# A nanobody interface on an archaeal elongation factor-like protein

A binder at this site had to cover exposed aromatic and aliphatic side chains on a set of β-strands while accommodating the charged and polar groups around them. Burying nonpolar surface is generally favorable, whereas burying a charge or a backbone amide without a partner is costly. The target was a translation elongation factor-like protein from unclassified Candidatus Micrarchaeota, possibly a single domain of it, and the binder was a 126-residue nanobody (VHH).

Target sequence: MEKTEVGKVFNYFAKIGVAAINLTGDLKAGNRIYVESSEPFEQTVESMQIEHETVREAKAGDGIGMKMAKPCHKGNRIYKIVE

Starting nanobody: EVQLQASGGGLVQAGGSLRLSCAASGRGAGGPATAWFRQAPGKEREFVTAIRWIGGSTSYTDSVKGRFTISRDNAKNTVYLEMNSLKPEDTAVYYCATSRGFIDRPADWERDADYWGQGTQVTVSS

In silico complex, binder last:
Amino acid sequence: MEKTEVGKVFNYFAKIGVAAINLTGDLKAGNRIYVESSEPFEQTVESMQIEHETVREAKAGDGIGMKMAKPCHKGNRIYKIVE
Amino acid sequence: EVQLQASGGGLVQAGGSLRLSCAASGRGAGGPATAWFRQAPGKEREFVTAIRWIGGSTSYTDSVKGRFTISRDNAKNTVYLEMNSLKPEDTAVYYCATSRGFIDRPADWERDADYWGQGTQVTVSS
């Protein structure tokens, strides 16, 4: 599996299942990501939020909100899976 | 690009109140957090308070807790700083700042903030 780091979790809001993520690479809806948490997992990016707007694309440098399939925490790395 | 307009400063007597505004405009206006900093003559710019978009959390430097309140009006892309029980040591130019990304510590804002307003003068007379 080839993957490229595209972000790092800044915070995780367990009540709503959303991670705040600082991106270091570009990301768009439909991309597959690998979350390097204590129990690593993969998911598809379905949507992202910048401020209170849903976006389908985000770029390096952006802080985004994303619904996560499983819990994560501050410092976890996010990778985009390249296929 | 984002432009930040800080306003609401002025001259007030000790014990008085002021409300500052930080209005964001332009493509991609606002960001995941807005912070207020202040700089008194001869001093380094210091963190005052911040509010985050996700979670809505606020933080305050110790010297303003209980006296200052930060709030946000999403419809206007404006952040407010309500300053009560003002003291002469609150005299400073107040700046607002935003970033496209999340900024962890107050000390990181000077390095990592993407946009800074021009500031508004607050003067508190004794």

Nothing was measured in a laboratory; every structure and every effect was a computed prediction. Each candidate was made from, and compared with, the parent sequence, meaning the best design up to that point. Numbering ran sequentially along each chain and followed no antibody scheme. All mutations were in the binder, and target residues are identified as such.

## CDR2 and CDR3 at target F10

The first candidate carried R52I in CDR2, where the arginine had packed against target F10. In short, the prediction was better binding, and this candidate became the parent sequence. I52 kept the F10 contact, while binder P32 gained a contact with target G63 and binder W53 gained one with target Q49. A compact hydrocarbon side chain probably suited the aromatic surface better than a long, charged one.

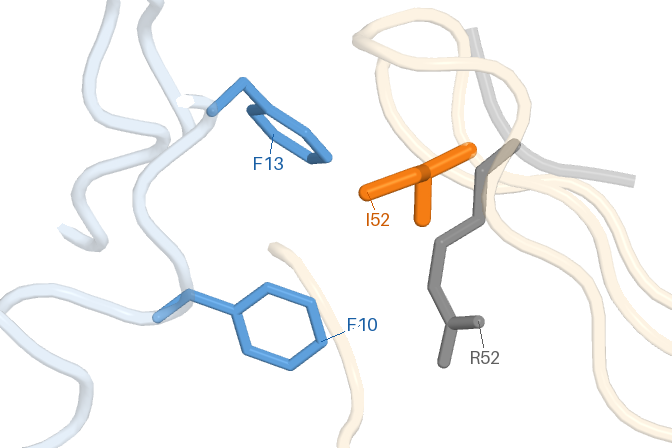
R52I is shown near target F10 and F13, with the old side chain in gray, the new one in orange and target residues in blue. Here and below, any dashes link polar atoms that lie close in one sampled model; a bond that most other predictions lack is treated as absent in the text.

D104L replaced a CDR3 aspartate that lay against target F10 and formed a salt bridge with target K74. The computed verdict was detrimental, and the parent was kept. Leucine could not pair with the lysine and only grazed F10, so it apparently gave up a charge interaction without gaining useful packing.

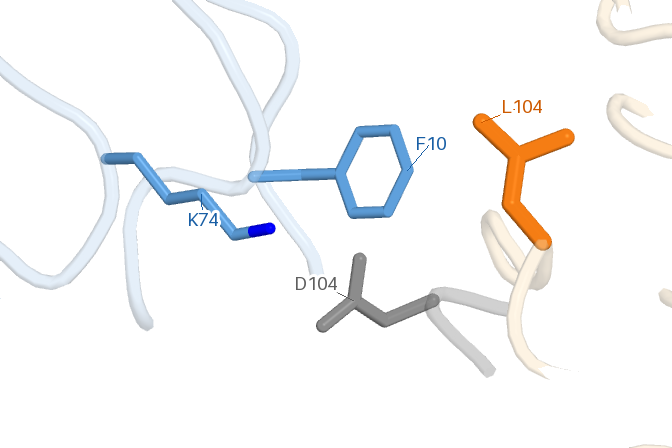
D104L is shown with target F10 and K74.

## The CDR3 anchor points and the neighboring loops

G30E in CDR1 was combined with R100G in CDR3. G30 had only brushed target E51. R100 had packed on target G61, formed a salt bridge with target D62, and hydrogen-bonded to the backbone of target A60 and, through its own backbone, to that of target G63. With both mutations in the binder, predicted affinity fell sharply, and the candidate was dropped. No reliable binding pose emerged. Removing the arginine and loosening the backbone was a plausible cause, although a new acid near E51 could also have contributed.

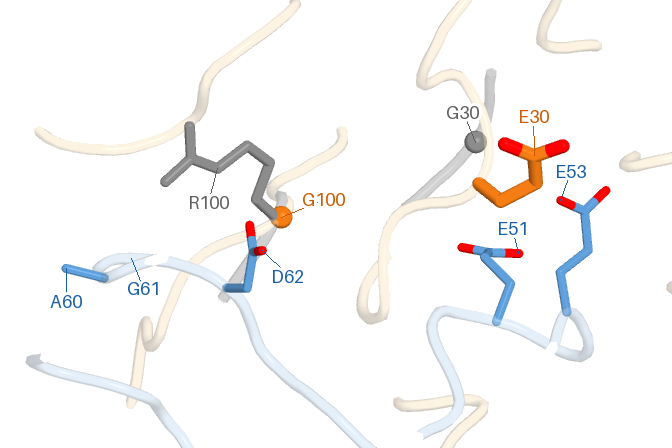
R100G and G30E are overlaid on the parent's pose, near target E51, A60, G61 and D62.

The next candidate exchanged two aromatics, W53F in CDR2 and F102W in CDR3. W53 had rested on target Q49, I50, E51 and H52. F102 had packed among target F10, A20, I21, N22, G63 and I64, with a hydrogen bond from its backbone to N22. The mutant was classified as affinity-reducing in the prediction and was set aside. W102 kept those contacts and added hydrogen bonds to the backbone of target I21 and I64, but F53 had no stable contact and binder P32 left target G63. The extra hydrogen bonds did not yield a net gain, and neither mutation could be blamed separately.

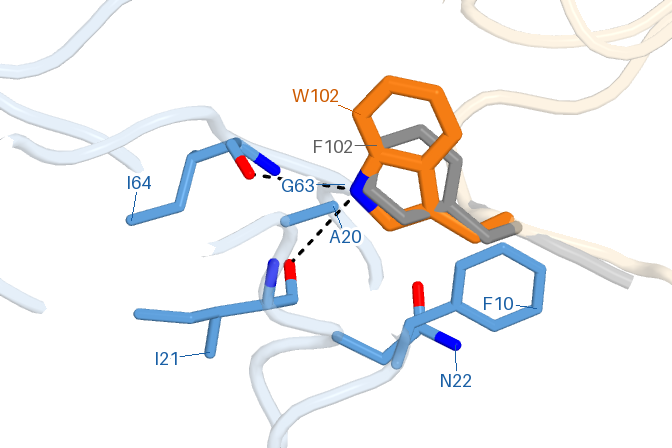
F102W is shown among target F10, A20, I21, N22, G63 and I64.

G30L was then paired with R100G, again altering the glycine beside target E51 and the arginine that engaged target A60 through G63. The short answer was that much weaker binding was expected, so the parent stood. The complex could not be modelled with confidence. Because the result was the same with an acidic or a nonpolar residue at position 30, the shared R100G was the likelier cause, though it was never tested alone.

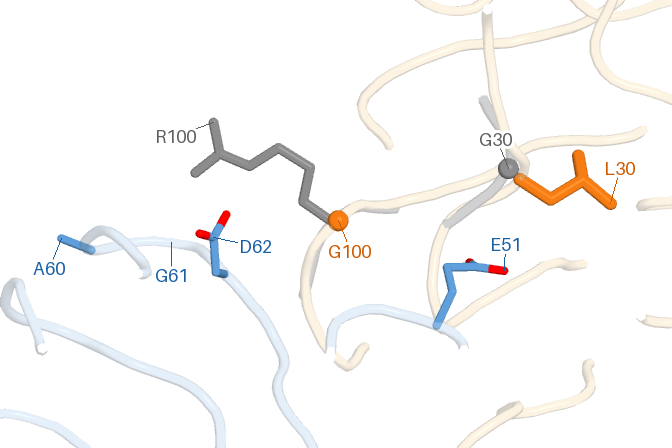
R100G and G30L are overlaid on the parent's pose, near target E51, A60, G61 and D62.

I52S removed the isoleucine that lay on target F10, and the accompanying S99T altered a CDR3 residue with no lasting target contact. This variant was predicted to be strongly detrimental and was not retained. Neither new residue held a steady contact, and the pose shifted. Binder P32, W53 and framework N74 lost their packing on target G63, Q49 and H52, respectively. Serine was probably too small and polar to cover the aromatic surface, although an effect of T99 on the loop could not be excluded.

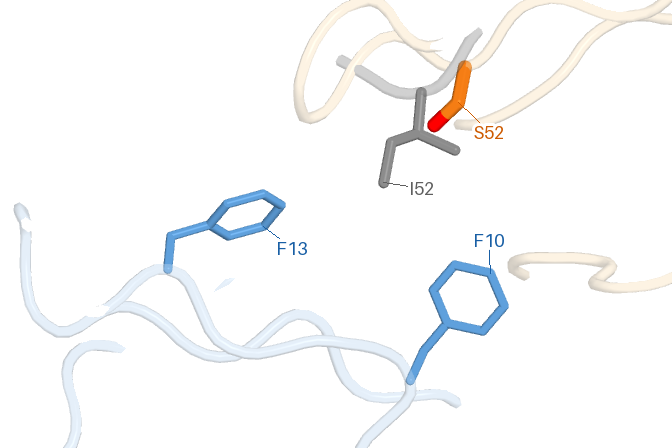
I52S is shown near target F10 and F13.

## Contacts around target E51 and D62

G31S added a side chain to a CDR1 glycine whose backbone hydrogen-bonded to target E51. With serine in place, predicted affinity held about level, and the parent remained unchanged. S31 made the same hydrogen bond, while binder R100 lost its packing on target G61. A bond made by the main chain evidently tolerated a small side chain.

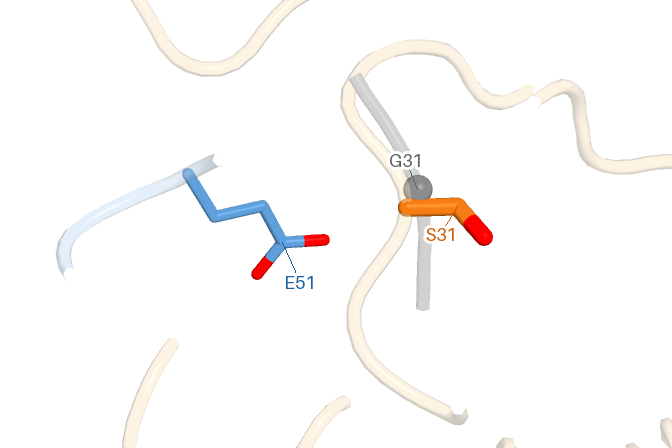
G31S is shown beside target E51.

W53R and A107R introduced two arginines. The tryptophan had covered target Q49 through H52, whereas A107 in CDR3 had made no consistent contact. The pair fell in the predicted affinity-reducing class and was discarded. R53 touched only target E51 and H52, forming no salt bridge, and R107 did not engage the target. Binder P32 left target G63, and the framework lost both the salt bridge from R72 to target E51 and the hydrogen bond from N74 to target H52. The added positive charge may have disturbed existing pairings without supplying a new one.

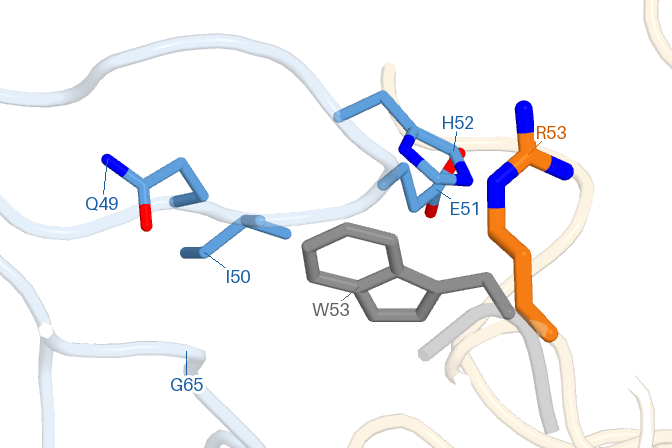
W53R is shown with target Q49, I50, E51, H52 and G65.

R100N and I103T both lay in CDR3. R100 had supplied the salt bridge to target D62 and the adjoining hydrogen bonds, while I103 had made only glancing contact with target F10. In brief, binding was likely to be much worse, and the parent was kept. The prediction gave no dependable pose. Asparagine lacks the reach and charge of arginine, which could account for the loss, but T103 was not examined separately.

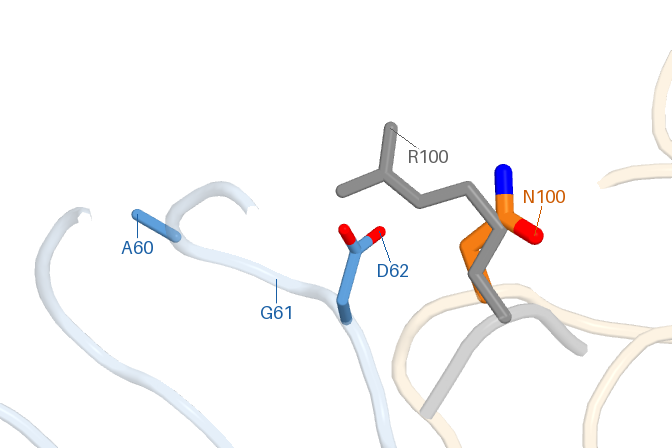
R100N is overlaid on the parent's pose, near target A60, G61 and D62.

## Small residues in the three CDRs

G55A in CDR2 and G101A in CDR3 each added a methyl group. G55 had skimmed target F13, and G101 had lightly touched target N22, G61, D62 and G63. The modelled verdict was beneficial, and the double mutant became the parent sequence. A55 now packed on F13, while A101 remained in slight contact with N22, G61 and G63. The new packing may have helped, as may the stiffening that comes with replacing glycine, but the two contributions were not separated.

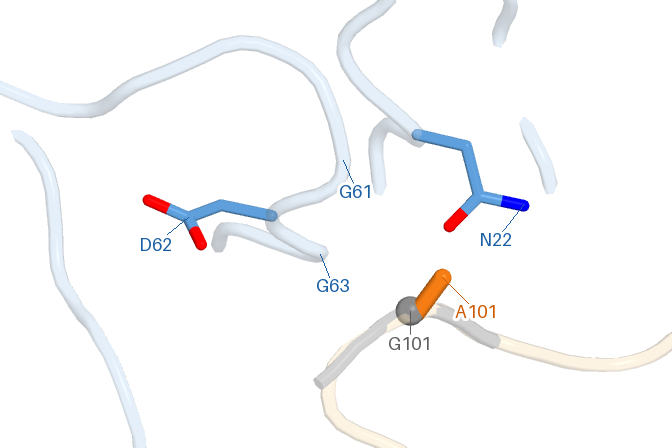
G101A is shown with target N22, G61, D62 and G63.

G31S was tried again, now with A33M, also in CDR1. The G31 backbone had bonded to target E51, and A33 had no persistent target contact. When both were introduced, predicted affinity rose, and both were carried into the new parent. S31 kept the hydrogen bond and M33 made no steady contact, so the contacts did not explain the gain. The earlier neutral result for G31S hinted at a role for methionine, perhaps in supporting the loops, but that result came from a different parent.

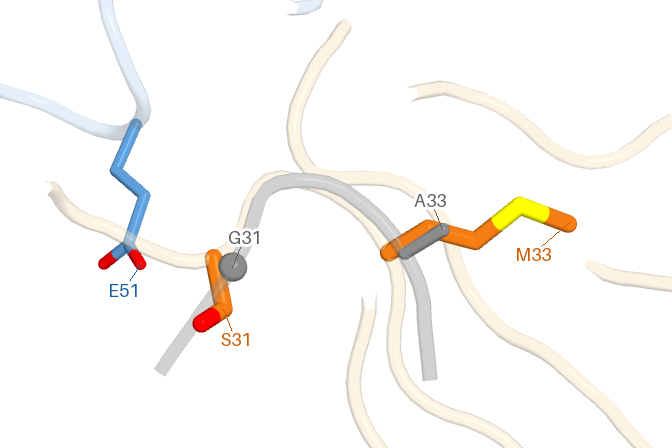
G31S and A33M are shown with target E51.

## CDR3 across the target strands

F102W was combined with D104P. F102 had occupied the patch formed by target F10, A20, I21, N22, G63 and I64, and D104 had contacted target F10 and K74. The computed classification was strongly affinity-reducing, and the candidate was not adopted. W102 again added hydrogen bonds to the target backbone, while P104 kept the F10 contact but lost the salt bridge. In CDR2, W53 lost a hydrogen bond to the backbone of target E51, and A55 and S57 came off target F13. The missing charge, the constraint of proline and the larger ring could each have played a part.

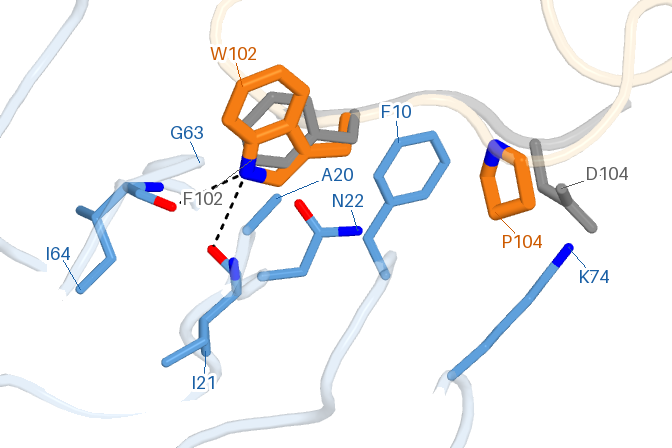
F102W and D104P are shown with target F10, A20, I21, N22, G63, I64 and K74.

Another candidate joined R100I to D104P. In this parent, R100 packed on target G61 and kept its backbone bond to target G63, though it no longer showed the D62 salt bridge; D104 still met target F10 and K74. The outlook, in short, was far weaker predicted binding, and the parent stayed. No trustworthy pose was obtained. A β-branched residue and a proline may have distorted CDR3, and the loss of the K74 pairing may have added to the damage.

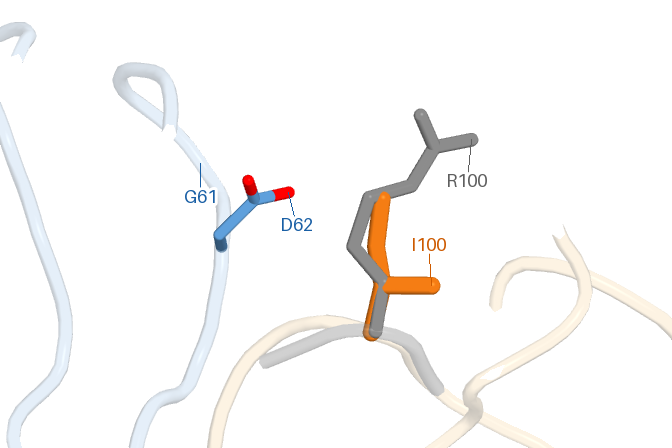
R100I is overlaid on the parent's pose, near target G61 and D62.

S31D changed the serine whose backbone bonded to target E51, and F102T removed the ring that packed between target F10, A20 and their neighbors. The computed verdict was severely detrimental, and the variant was rejected. The nanobody could not be placed confidently on the target. Threonine was probably too small to fill the space left by phenylalanine, and D31 may also have been repelled by E51.

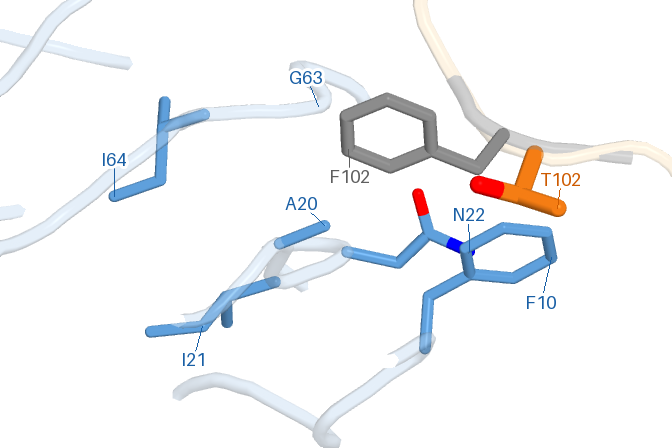
F102T is overlaid on the parent's pose, among target F10, A20, I21, N22, G63 and I64.

A101V enlarged the alanine that sat loosely against target N22, G61 and G63. With valine in the binder, modelled affinity fell, so alanine was retained. V101 packed on G61, but binder R100 lost its own contact with that residue. The branched side chain may have crowded a stretch where the two backbones ran close together.

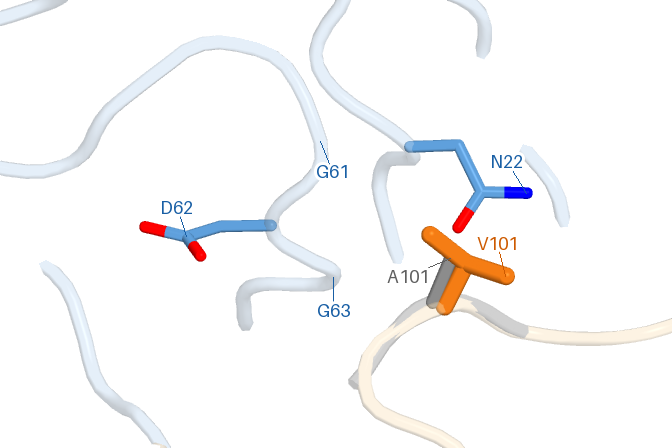
A101V is shown with target N22, G61, D62 and G63.

A55I and A101E enlarged both the alanine on target F13 and the one near target N22, G61 and G63. This mutant was predicted to be strongly affinity-reducing and was not kept. I55 still packed on F13, and E101 made only marginal contacts, including one with target D62. CDR2 contacts changed: I54 reached target Q49, but I52 left F13, and W53 lost its packing on target H52 and its bond to the target E51 backbone. Bulk at position 55 may have displaced that loop, and the glutamate probably sat poorly beside the acidic D62.

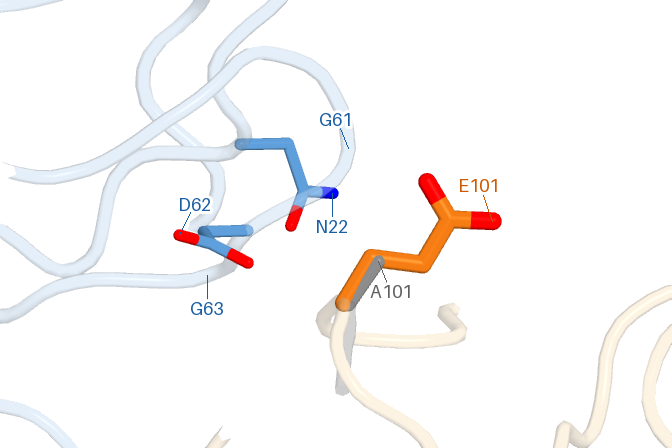
A101E is shown with target N22, G61, D62 and G63.

## The edges of the site at target K74 and E51

D104E lengthened the acid that lay on target F10 and paired with target K74. The short version was that binding was likely unchanged, and the parent kept its aspartate. E104 preserved both interactions, although binder W53 lost its hydrogen bond to the target E51 backbone. Together with the leucine result, this suggested that charge mattered more here than exact length.

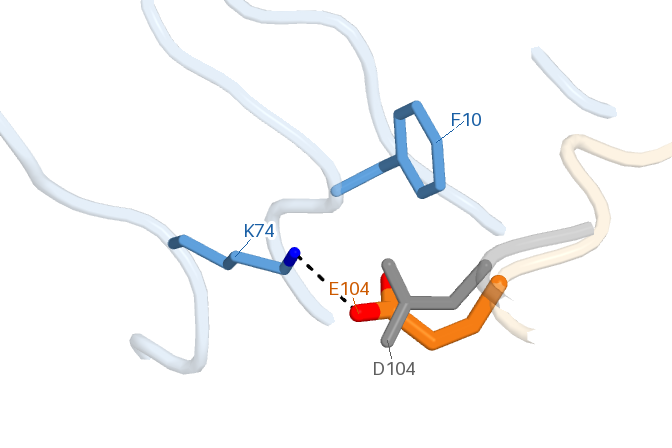
D104E is shown with target F10 and K74.

W53S removed the indole from a residue that packed on target E51 and H52 and hydrogen-bonded to the E51 backbone. The computed effect was judged inconsequential, and the parent was left as it was. S53 retained only the packing on E51. The large ring therefore seemed dispensable in this parent, which cautioned against attributing the earlier losses with W53F and W53R simply to the removal of tryptophan.

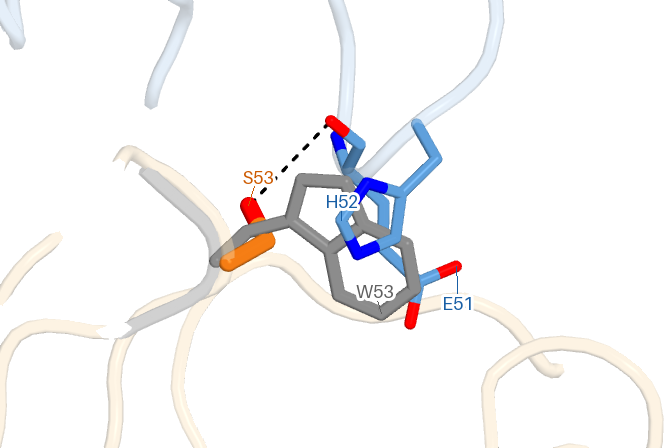
W53S is shown with target E51 and H52.

P32L in CDR1 was paired with D104Q. The proline had rested on target G63, and the aspartate had engaged target F10 and K74. Once both were introduced, predicted affinity dropped steeply, and the parent was retained. L32 reached target I50 and E51 as well as G63, and Q104 touched F10 and K74 without a salt bridge. Binder W53 lost its bond to the target E51 backbone, and F102 lost contact with target I64. Neutralizing position 104 probably contributed, and the bulkier, less rigid leucine may have unsettled its neighbors.

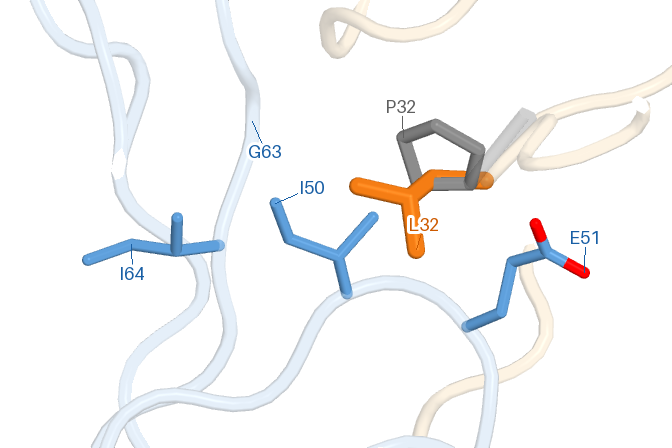
P32L is shown with target I50, E51, G63 and I64.

## The assembled interface

The best design carried G31S, A33M, R52I, G55A and G101A. Its predicted binding was far better than that of the starting nanobody, and its interface was modelled with confidence.

Best design: EVQLQASGGGLVQAGGSLRLSCAASGRGAGSPMTAWFRQAPGKEREFVTAIIWIAGSTSYTDSVKGRFTISRDNAKNTVYLEMNSLKPEDTAVYYCATSRAFIDRPADWERDADYWGQGTQVTVSS

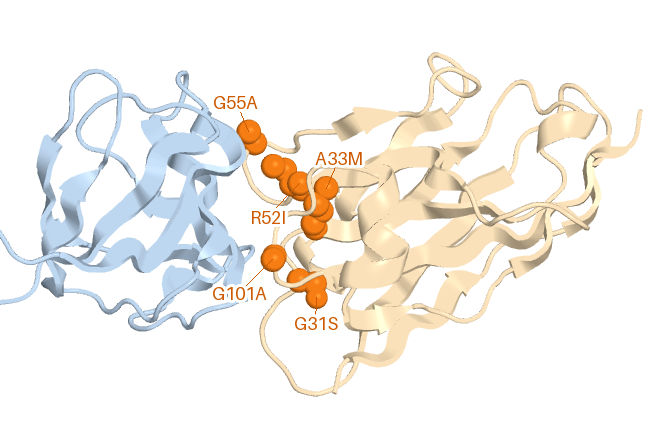
The whole complex is shown with the target in pale blue, the binder in pale orange and the side chains that differ from the start as orange spheres.

The predictions favored an interface built around CDR3. Phenylalanine at position 102 covered the patch around target F10 and A20, and arginine at 100 lay on target G61 with its backbone bonded to target G63. Every candidate that replaced either residue fared worse, although each also carried a second mutation. Between them, position 101 suited a small residue such as alanine. Position 104 called for an acid, either aspartate or glutamate, to pair with target K74.

In CDR2, the predictions favored nonpolar side chains of modest size around target F13, which I52, I54 and A55 all contacted in the best design, alongside S57. Position 53 tolerated serine. In CDR1, glycine or serine at 31 preserved the backbone bond to target E51, P32 rested on target G63, and M33 accompanied a gain without a steady contact of its own. Framework R72 and N74 completed the edge at target E51 and H52.

The changes to avoid, on these predictions, were loss of the acid at 104 and added bulk at 101. With less certainty, they also included replacing R100 or F102, placing a small polar residue at 52, and adding acids near target E51 or D62. Extra contacts at one residue did not by themselves improve predicted binding, particularly when contacts elsewhere were lost.